Engineer: A glutamate on the target sits between a lysine and an arginine of the starting binder, a helical minibinder. The target is a helicase helix-turn-helix domain-containing protein from Clostridiaceae, and the sequence may cover just one domain.

Target: MAGEKRKKVIIDNETRKVDEIAIDMLKNNIKIDEVSKEIEVSISTILGYVTDYIKEFGENGFNINLNDFYNEEEEETILKAINKVGYEKISLIKKELPDYIKYEAIRAVILKEFFKA

Starting binder: SGEEELETYFEMFYIAVQILLAVKHAIKANGASPELERLLERVRQIIHTLMQIIKALIREIYGEEAVEEYEQ

In silico complex, binder last:
């Protein structure tokens, strides 16, 4: 039990190094597609890092075209799901949505509407 | 141990990405050259290899679900 909790903490600490890298690359005007390709982390995960960064530091100004990740129909559907379950747990939102709506669309809508990114 | 191995590979990954950023900066500041482009490609190959090793170790030590969480 204790060893398994320690293993989880080690993984979480190491993934924080990856988020610092991704944020630094974005601040150096590397497009999110390129960041995703270069460090081999999904776009959805990188959008999650951006959300966490804004929550922690209150700073936005990332050069990301969030509208590229969803259309108007998807946006409305995602917002209805958020209205029902909140935006804090992405997996709860995903469960309310059709399977074709991807995690990056959900994260992009959250950033656009609730974090003014 | 497997955990020490994983930590070492994450440290190597971090360093490799810092080198990638330095090369990209040099290209921006001085213009591209065949030498800089070759270096960029080699660093990309190193990063790819490191990420594959990291994912394989996570899968072996913590199972497939841990790899999926990393990629979500």

What surrounds that glutamate?

Analyst: It is target Glu38, salt-bridged to binder Lys24 and Arg44. Nearby, the binder's first helix covers target Ile21, Met25 and Ile39, while its second meets target Glu40 in a loop. All structures and binding effects here are computed, not measured.

Engineer: What does the binder replacement Met51Tyr do?

Analyst: It is predicted to destabilize the complex. Met51, on the second helix, rests against target Glu40, and the rigid tyrosine ring may be too bulky there. The variant has no reliable pose, so its contacts are unknown.

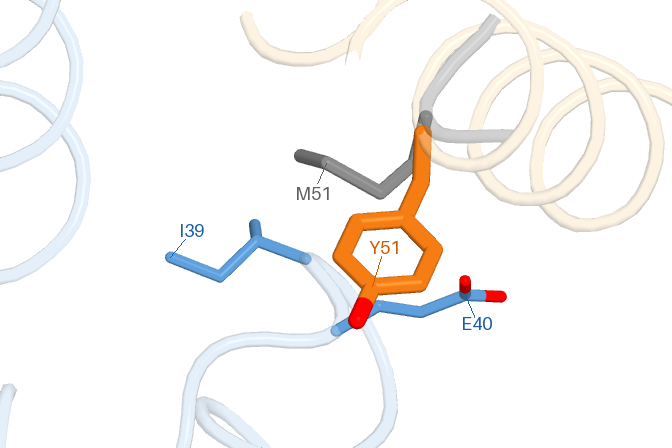
Met51Tyr overlaid on the earlier pose near target Ile39 and Glu40, with the old side chain gray, the new one orange and target residues blue. Each close-up shows one of several predicted models, with close polar atoms joined by dashes; only those that persist from model to model count as bonds in the text.

Engineer: And Ile47Glu+Gln52Tyr+Tyr62Trp?

Analyst: Predicted stability falls, and no dependable pose emerges. Originally, Ile47 grazes target Glu38 and Ile39, Gln52 hydrogen-bonds to target Glu40, and Tyr62 lies against target Lys7 and Ile11. Charge repulsion or crowding by larger rings could be responsible, but the replacements cannot be separated.

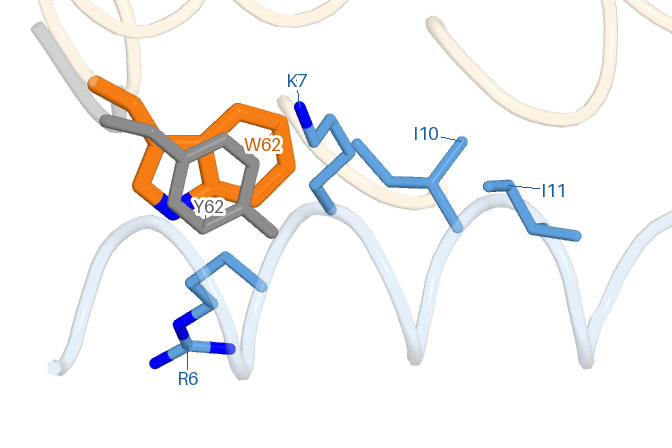
Tyr62Trp with target Arg6, Lys7, Ile10 and Ile11.

Engineer: How about Leu21Lys, on the first helix?

Analyst: Predicted stability is essentially unchanged. The leucine's packing against target Met25 gives way to a salt bridge with target Asp24, and the two may be worth about the same.

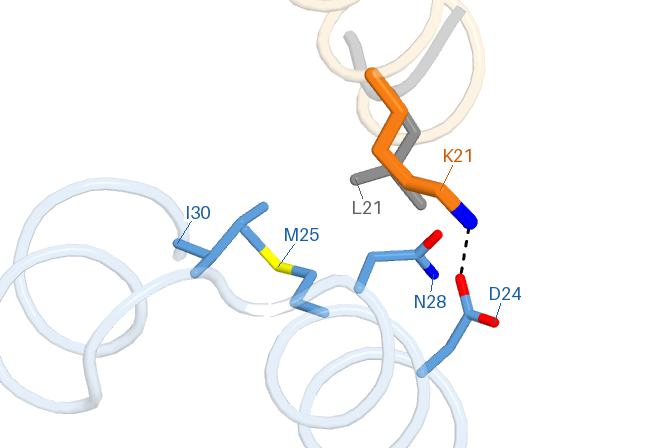
Leu21Lys with target Asp24, Met25, Asn28 and Ile30.

Engineer: What about its neighbor, with Leu20Val?

Analyst: That is predicted to destabilize the complex. Leu20 leans on target Glu38, whose side chain has a nonpolar stem. Valine may be too short to reach it, though the variant's pose is too uncertain to tell.

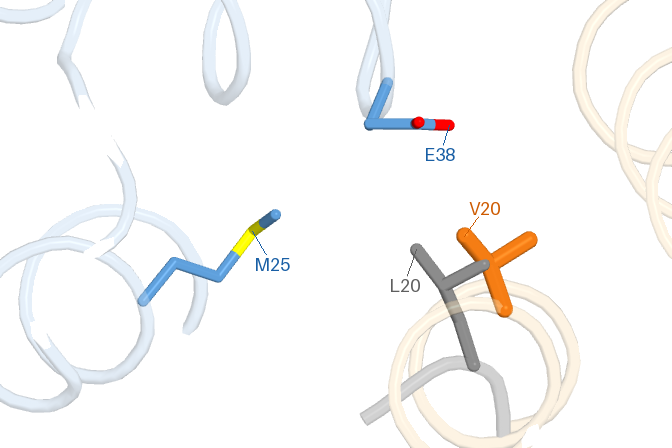
Leu20Val with target Met25 and Glu38.

Engineer: What comes of Tyr14Arg+Ile53Arg+Glu71His?

Analyst: The combination is predicted to stabilize the complex and becomes the current lead. Arg14 lies against target Ile21 as the tyrosine did, position 53 makes no lasting target contact, and position 71 still only brushes target Ser42. Elsewhere, binder Leu6, Phe10 and Tyr62 gain packing on target Glu14, Lys17 and Ile10, respectively. Added positive charge may suit this acidic surface, but no single replacement can take the credit.

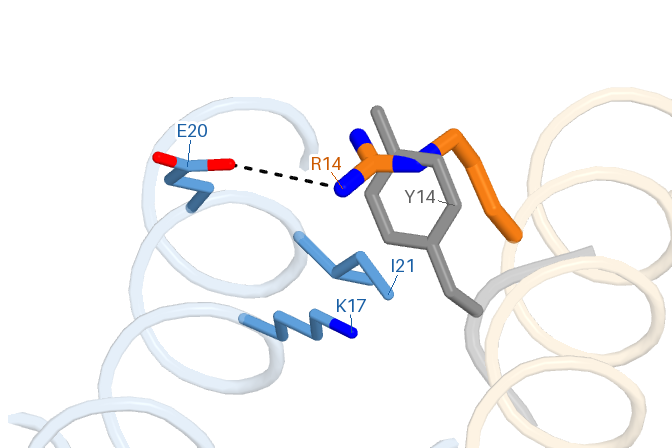
Tyr14Arg with target Lys17, Glu20 and Ile21.

Engineer: How does Leu21Ile fare on that background?

Analyst: It is predicted to stabilize the complex greatly, and it is carried forward. In the preceding lead, leucine touches target Ile30. Isoleucine instead meets target Met25 and Asn28, while binder Lys24 picks up Ile30. Branching next to the backbone probably fits this patch better, even though binder Glu69 now comes close to the like-charged target Asp12.

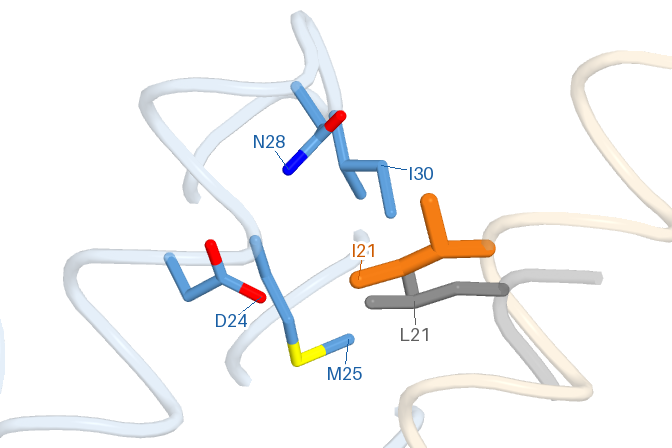
Leu21Ile with target Asp24, Met25, Asn28 and Ile30.

Engineer: What happens with Glu7Gln+Phe10His+Glu69Asn?

Analyst: A large destabilization is predicted. Position 7 loses its salt bridge to target Lys17, and position 10 keeps Lys17 but releases target Val18. Asn69 removes the repulsion with target Asp12, but also loses firm packing on target Thr15 and a backbone hydrogen bond to target Thr45. Any of these losses could contribute.

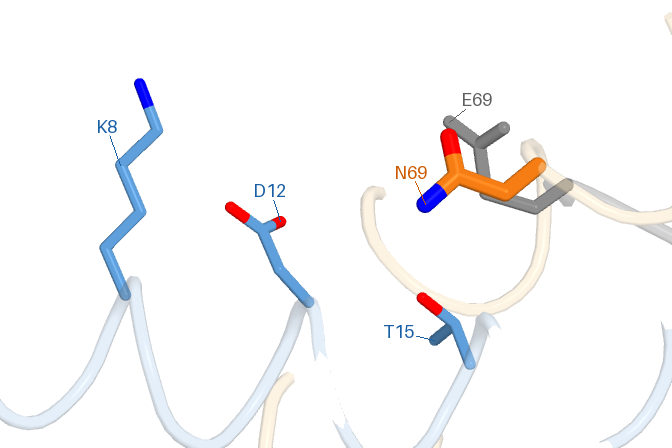
Glu69Asn with target Lys8, Asp12 and Thr15.

Engineer: And Met51Ile?

Analyst: This is predicted to stabilize the complex, giving a new current lead. Methionine by now only skims target Ile39 and Glu40, whereas isoleucine sits firmly on both, suggesting that a compact hydrophobic group fits well. Binder His71 gains a hydrogen bond to the target Glu40 backbone, and binder Gln72 takes over from Glu69 in bonding to target Thr45. Binder His48 loses its packing on Glu40, and binder Lys55 its bond to that backbone.

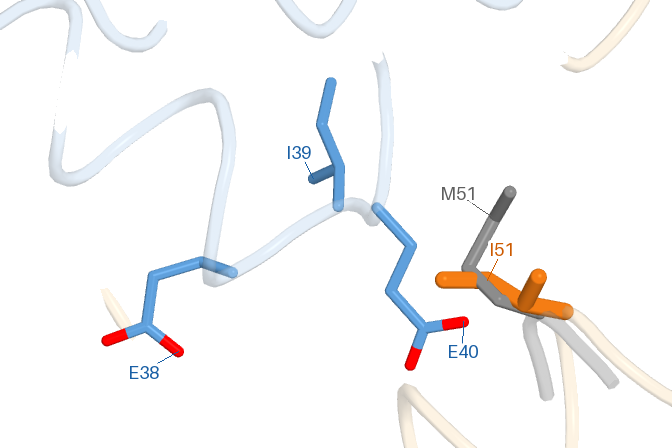
Met51Ile with target Glu38, Ile39 and Glu40.

Engineer: Does Ile47Val matter, one helical turn away?

Analyst: The prediction is much the same. Either side chain only grazes target Glu38, so removing a carbon probably costs little.

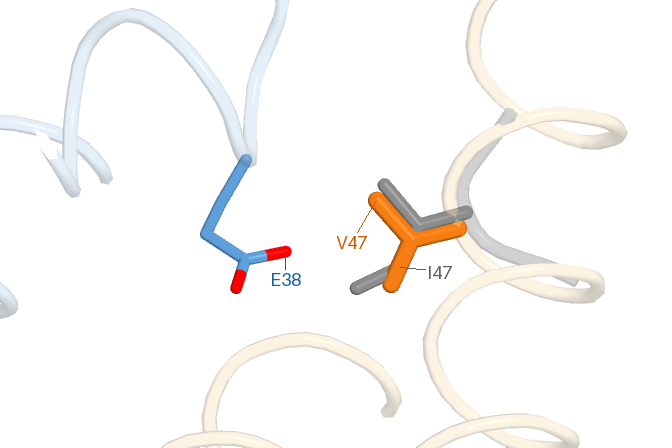
Ile47Val with target Glu38.

Engineer: What does Phe10His do alone?

Analyst: It leaves predicted stability about level. Phenylalanine covers target Glu14, Lys17 and Val18, while histidine keeps Lys17 and hydrogen-bonds to Glu14. Binder Tyr70 and His71 gain target contacts as binder Gln72 loses its bond. This hints that the earlier combination suffered at positions 7 or 69, although the background differs.

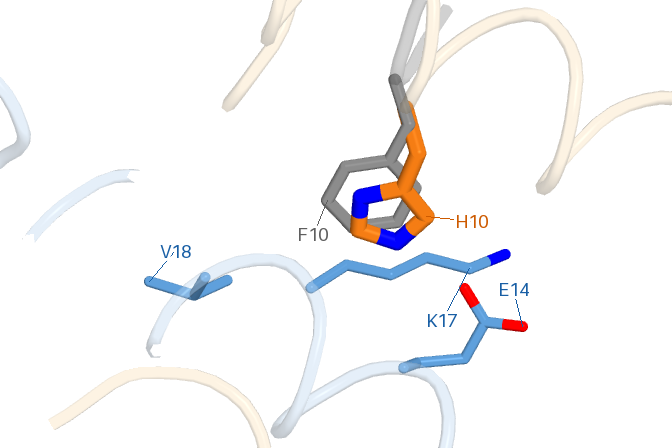
Phe10His with target Glu14, Lys17 and Val18.

Engineer: What about Leu6Gln+Arg14Gln+Glu69Tyr?

Analyst: Together they are predicted to destabilize the complex. Gln6 loosens the leucine's hold on target Glu14. Arg14 lightly touches target Lys17, Glu20 and Ile21, and glutamine retains only Ile21. Tyr69 stays against target Ile11 without repelling target Asp12, but that relief seems insufficient. Binder His71 also loses its bond to target Glu40.

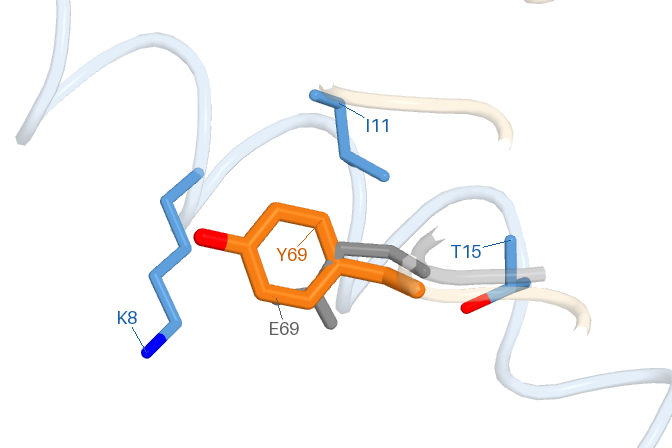
Glu69Tyr with target Lys8, Ile11 and Thr15.

Engineer: And Gln52Asn?

Analyst: No real change is predicted. In the current lead, Gln52 has only slight contact with target Glu40, so the shorter asparagine gives up little by falling out of reach.

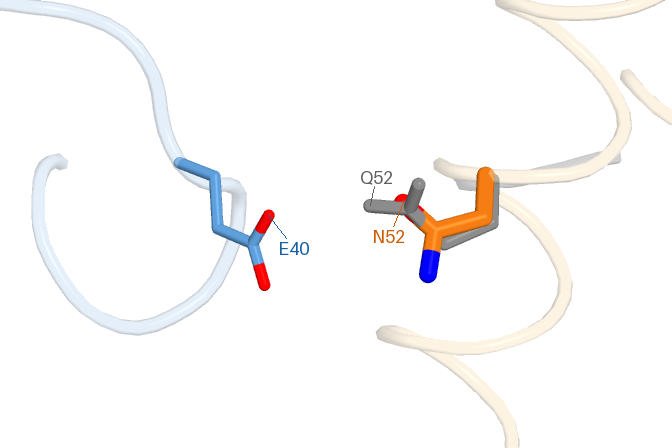
Gln52Asn with target Glu40.

Engineer: How does Leu6Tyr+Ile47His+His71Arg turn out?

Analyst: It is predicted to destabilize the complex severely, with no trustworthy pose. In the current lead, Leu6 rests on target Glu14, Ile47 skims target Glu38, and His71 sits against target Glu40 and bonds to its backbone. Larger side chains may disrupt that fit, but the cause is unresolved.

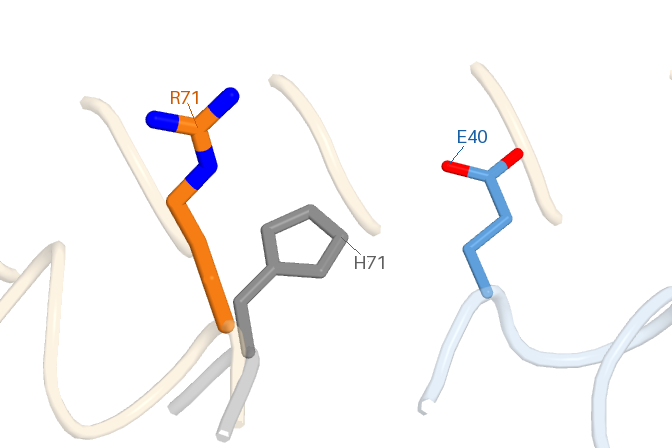
His71Arg overlaid on the earlier pose beside target Glu40.

Engineer: What about Gly2Ser+Ile51Met+His71Glu?

Analyst: Predicted stability holds roughly steady. Position 2 has no lasting target contact either way. Met51 loosens the packing on target Ile39 and Glu40, and Glu71 trades Glu40 for a light touch on target Ser42. Binder His48 and Lys55 regain their Glu40 contacts and may compensate, so isoleucine's advantage seems to depend on its surroundings.

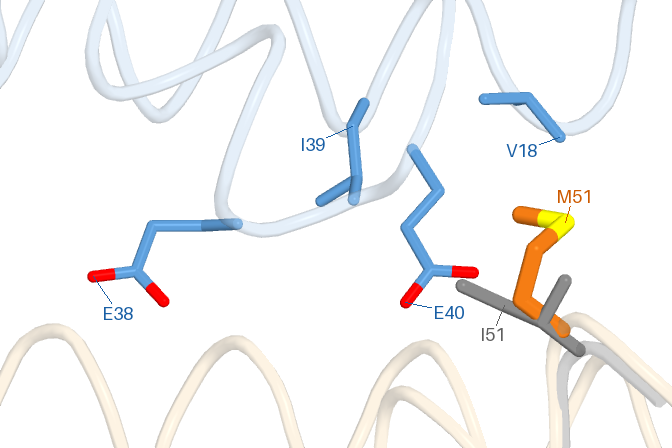
Ile51Met with target Val18, Glu38, Ile39 and Glu40.

Engineer: And Tyr70Arg, on the third helix?

Analyst: It is predicted to be about neutral. Tyrosine lies on target Val18, whereas arginine only brushes target Ile11 and Thr15, and binder His71 and Gln72 lose their hydrogen bonds to the target. The contacts do not explain why this costs so little.

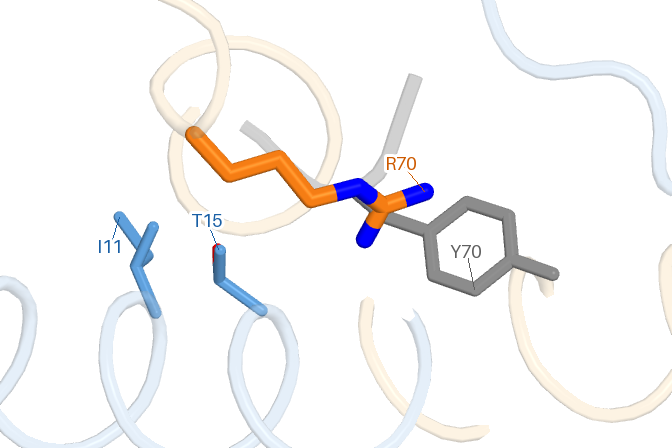
Tyr70Arg with target Ile11 and Thr15, the earlier binder overlaid on the new pose.

Engineer: What does Arg44His do?

Analyst: The complex is predicted to be destabilized. Histidine still touches target Glu38, but a hydrogen bond replaces the salt bridge. Binder Lys24 also stops packing against Glu38, and binder His71 loses its bond to target Glu40. A shorter, mostly neutral side chain is probably a poorer partner for the carboxylate.

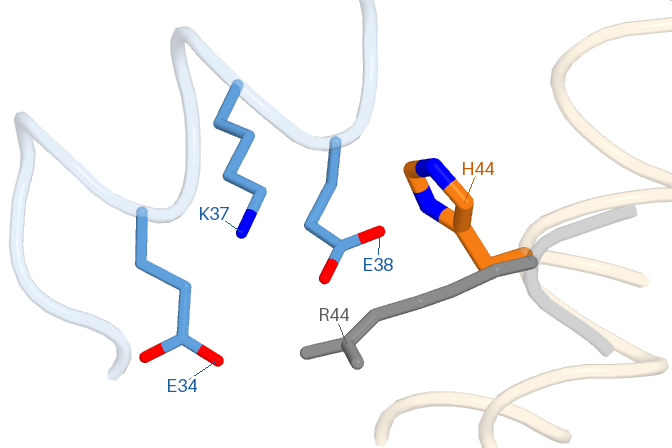
Arg44His with target Glu34, Lys37 and Glu38.

Engineer: And Ile51Asn?

Analyst: Predicted stability drops sharply. Asparagine hydrogen-bonds to the backbone of target Ile39 but gives up the packing on Ile39 and Glu40. Binder Lys24 and Arg44 also lose packing on target Ile30 and Glu38, respectively, while binder Tyr70 gains target Thr15. A polar amide apparently cannot substitute for hydrophobic bulk here.

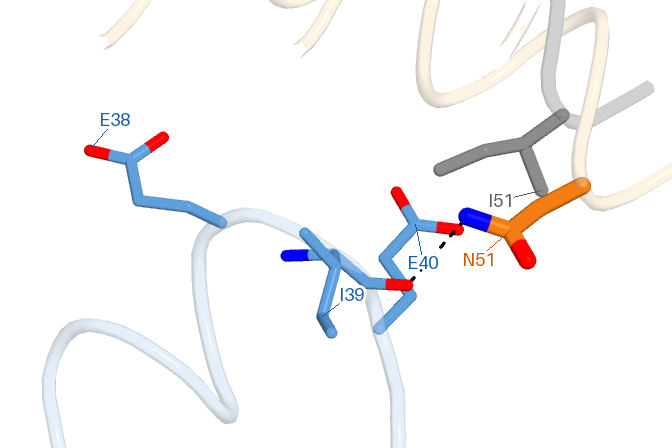
Ile51Asn with target Glu38, Ile39 and Glu40.

Engineer: What about Gln72Ser, at the binder's tip?

Analyst: Little difference is predicted. Position 72 bonds to target Thr45 through its backbone, which serine does too, adding a bond to target Ser42. The side chain seems to matter little.

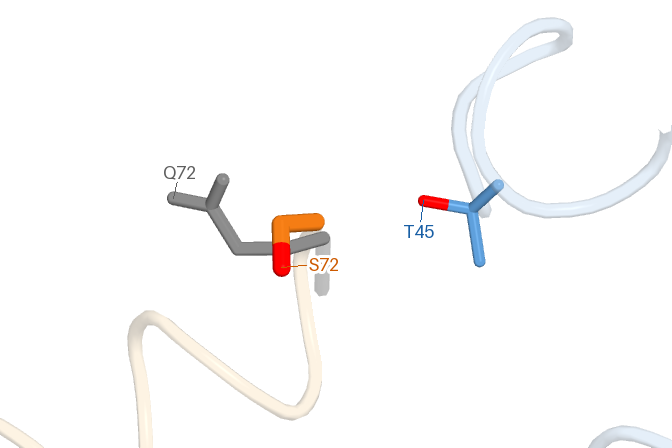
Gln72Ser with target Thr45.

Engineer: And Ile21Val?

Analyst: The complex is predicted to be about as stable. Valine keeps target Asn28 while releasing target Met25. It shares isoleucine's branching next to the backbone, which suggests that shape matters more here than reach.

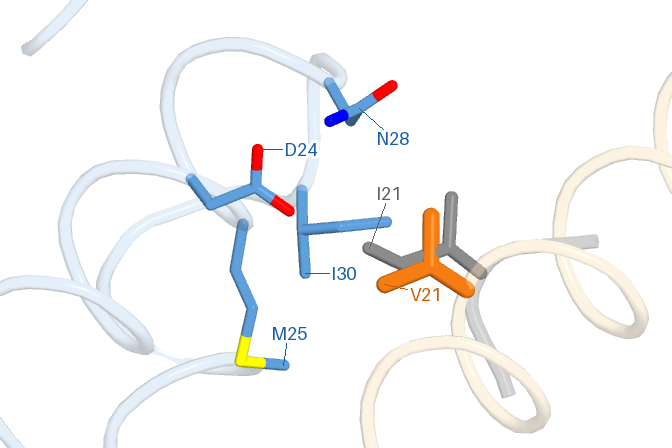
Ile21Val with target Asp24, Met25, Asn28 and Ile30.

Engineer: Which design is best overall?

Analyst: The one carrying Tyr14Arg+Leu21Ile+Met51Ile+Ile53Arg+Glu71His. It is predicted to form a far more stable complex than the starting binder, with a confidently modelled interface.

Final binder: SGEEELETYFEMFRIAVQILIAVKHAIKANGASPELERLLERVRQIIHTLIQRIKALIREIYGEEAVEEYHQ

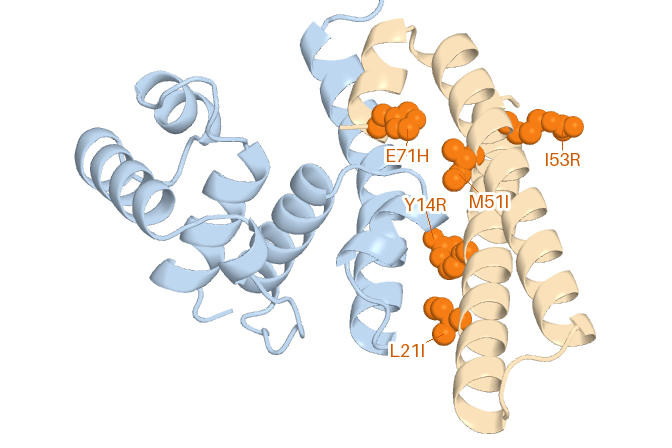
The final complex, with the target pale blue, the binder pale orange and side chains that differ from the start as orange spheres.

Engineer: So what does this target want from a binder?

Analyst: The predictions favor compact, branched hydrophobic side chains at two binder positions: isoleucine or valine at 21, by target Met25 and Asn28, and isoleucine at 51, against target Ile39 and Glu40. Around target Glu38, they favor arginine at binder position 44 and leucine at 20. Binder Lys24 bridges target Glu34 and Glu38, and binder Phe13 and Val17 cover target Ile21, though these are never varied. Binder Glu7 may be worth keeping opposite target Lys17, on evidence from a combined variant only.

Binder positions 10, 47, 52, 70 and 72 each tolerate the single replacement tried. The predictions argue against tyrosine or asparagine at 51, valine at 20 and histidine at 44, and against giving up close hydrophobic packing at 51 for a hydrogen bond.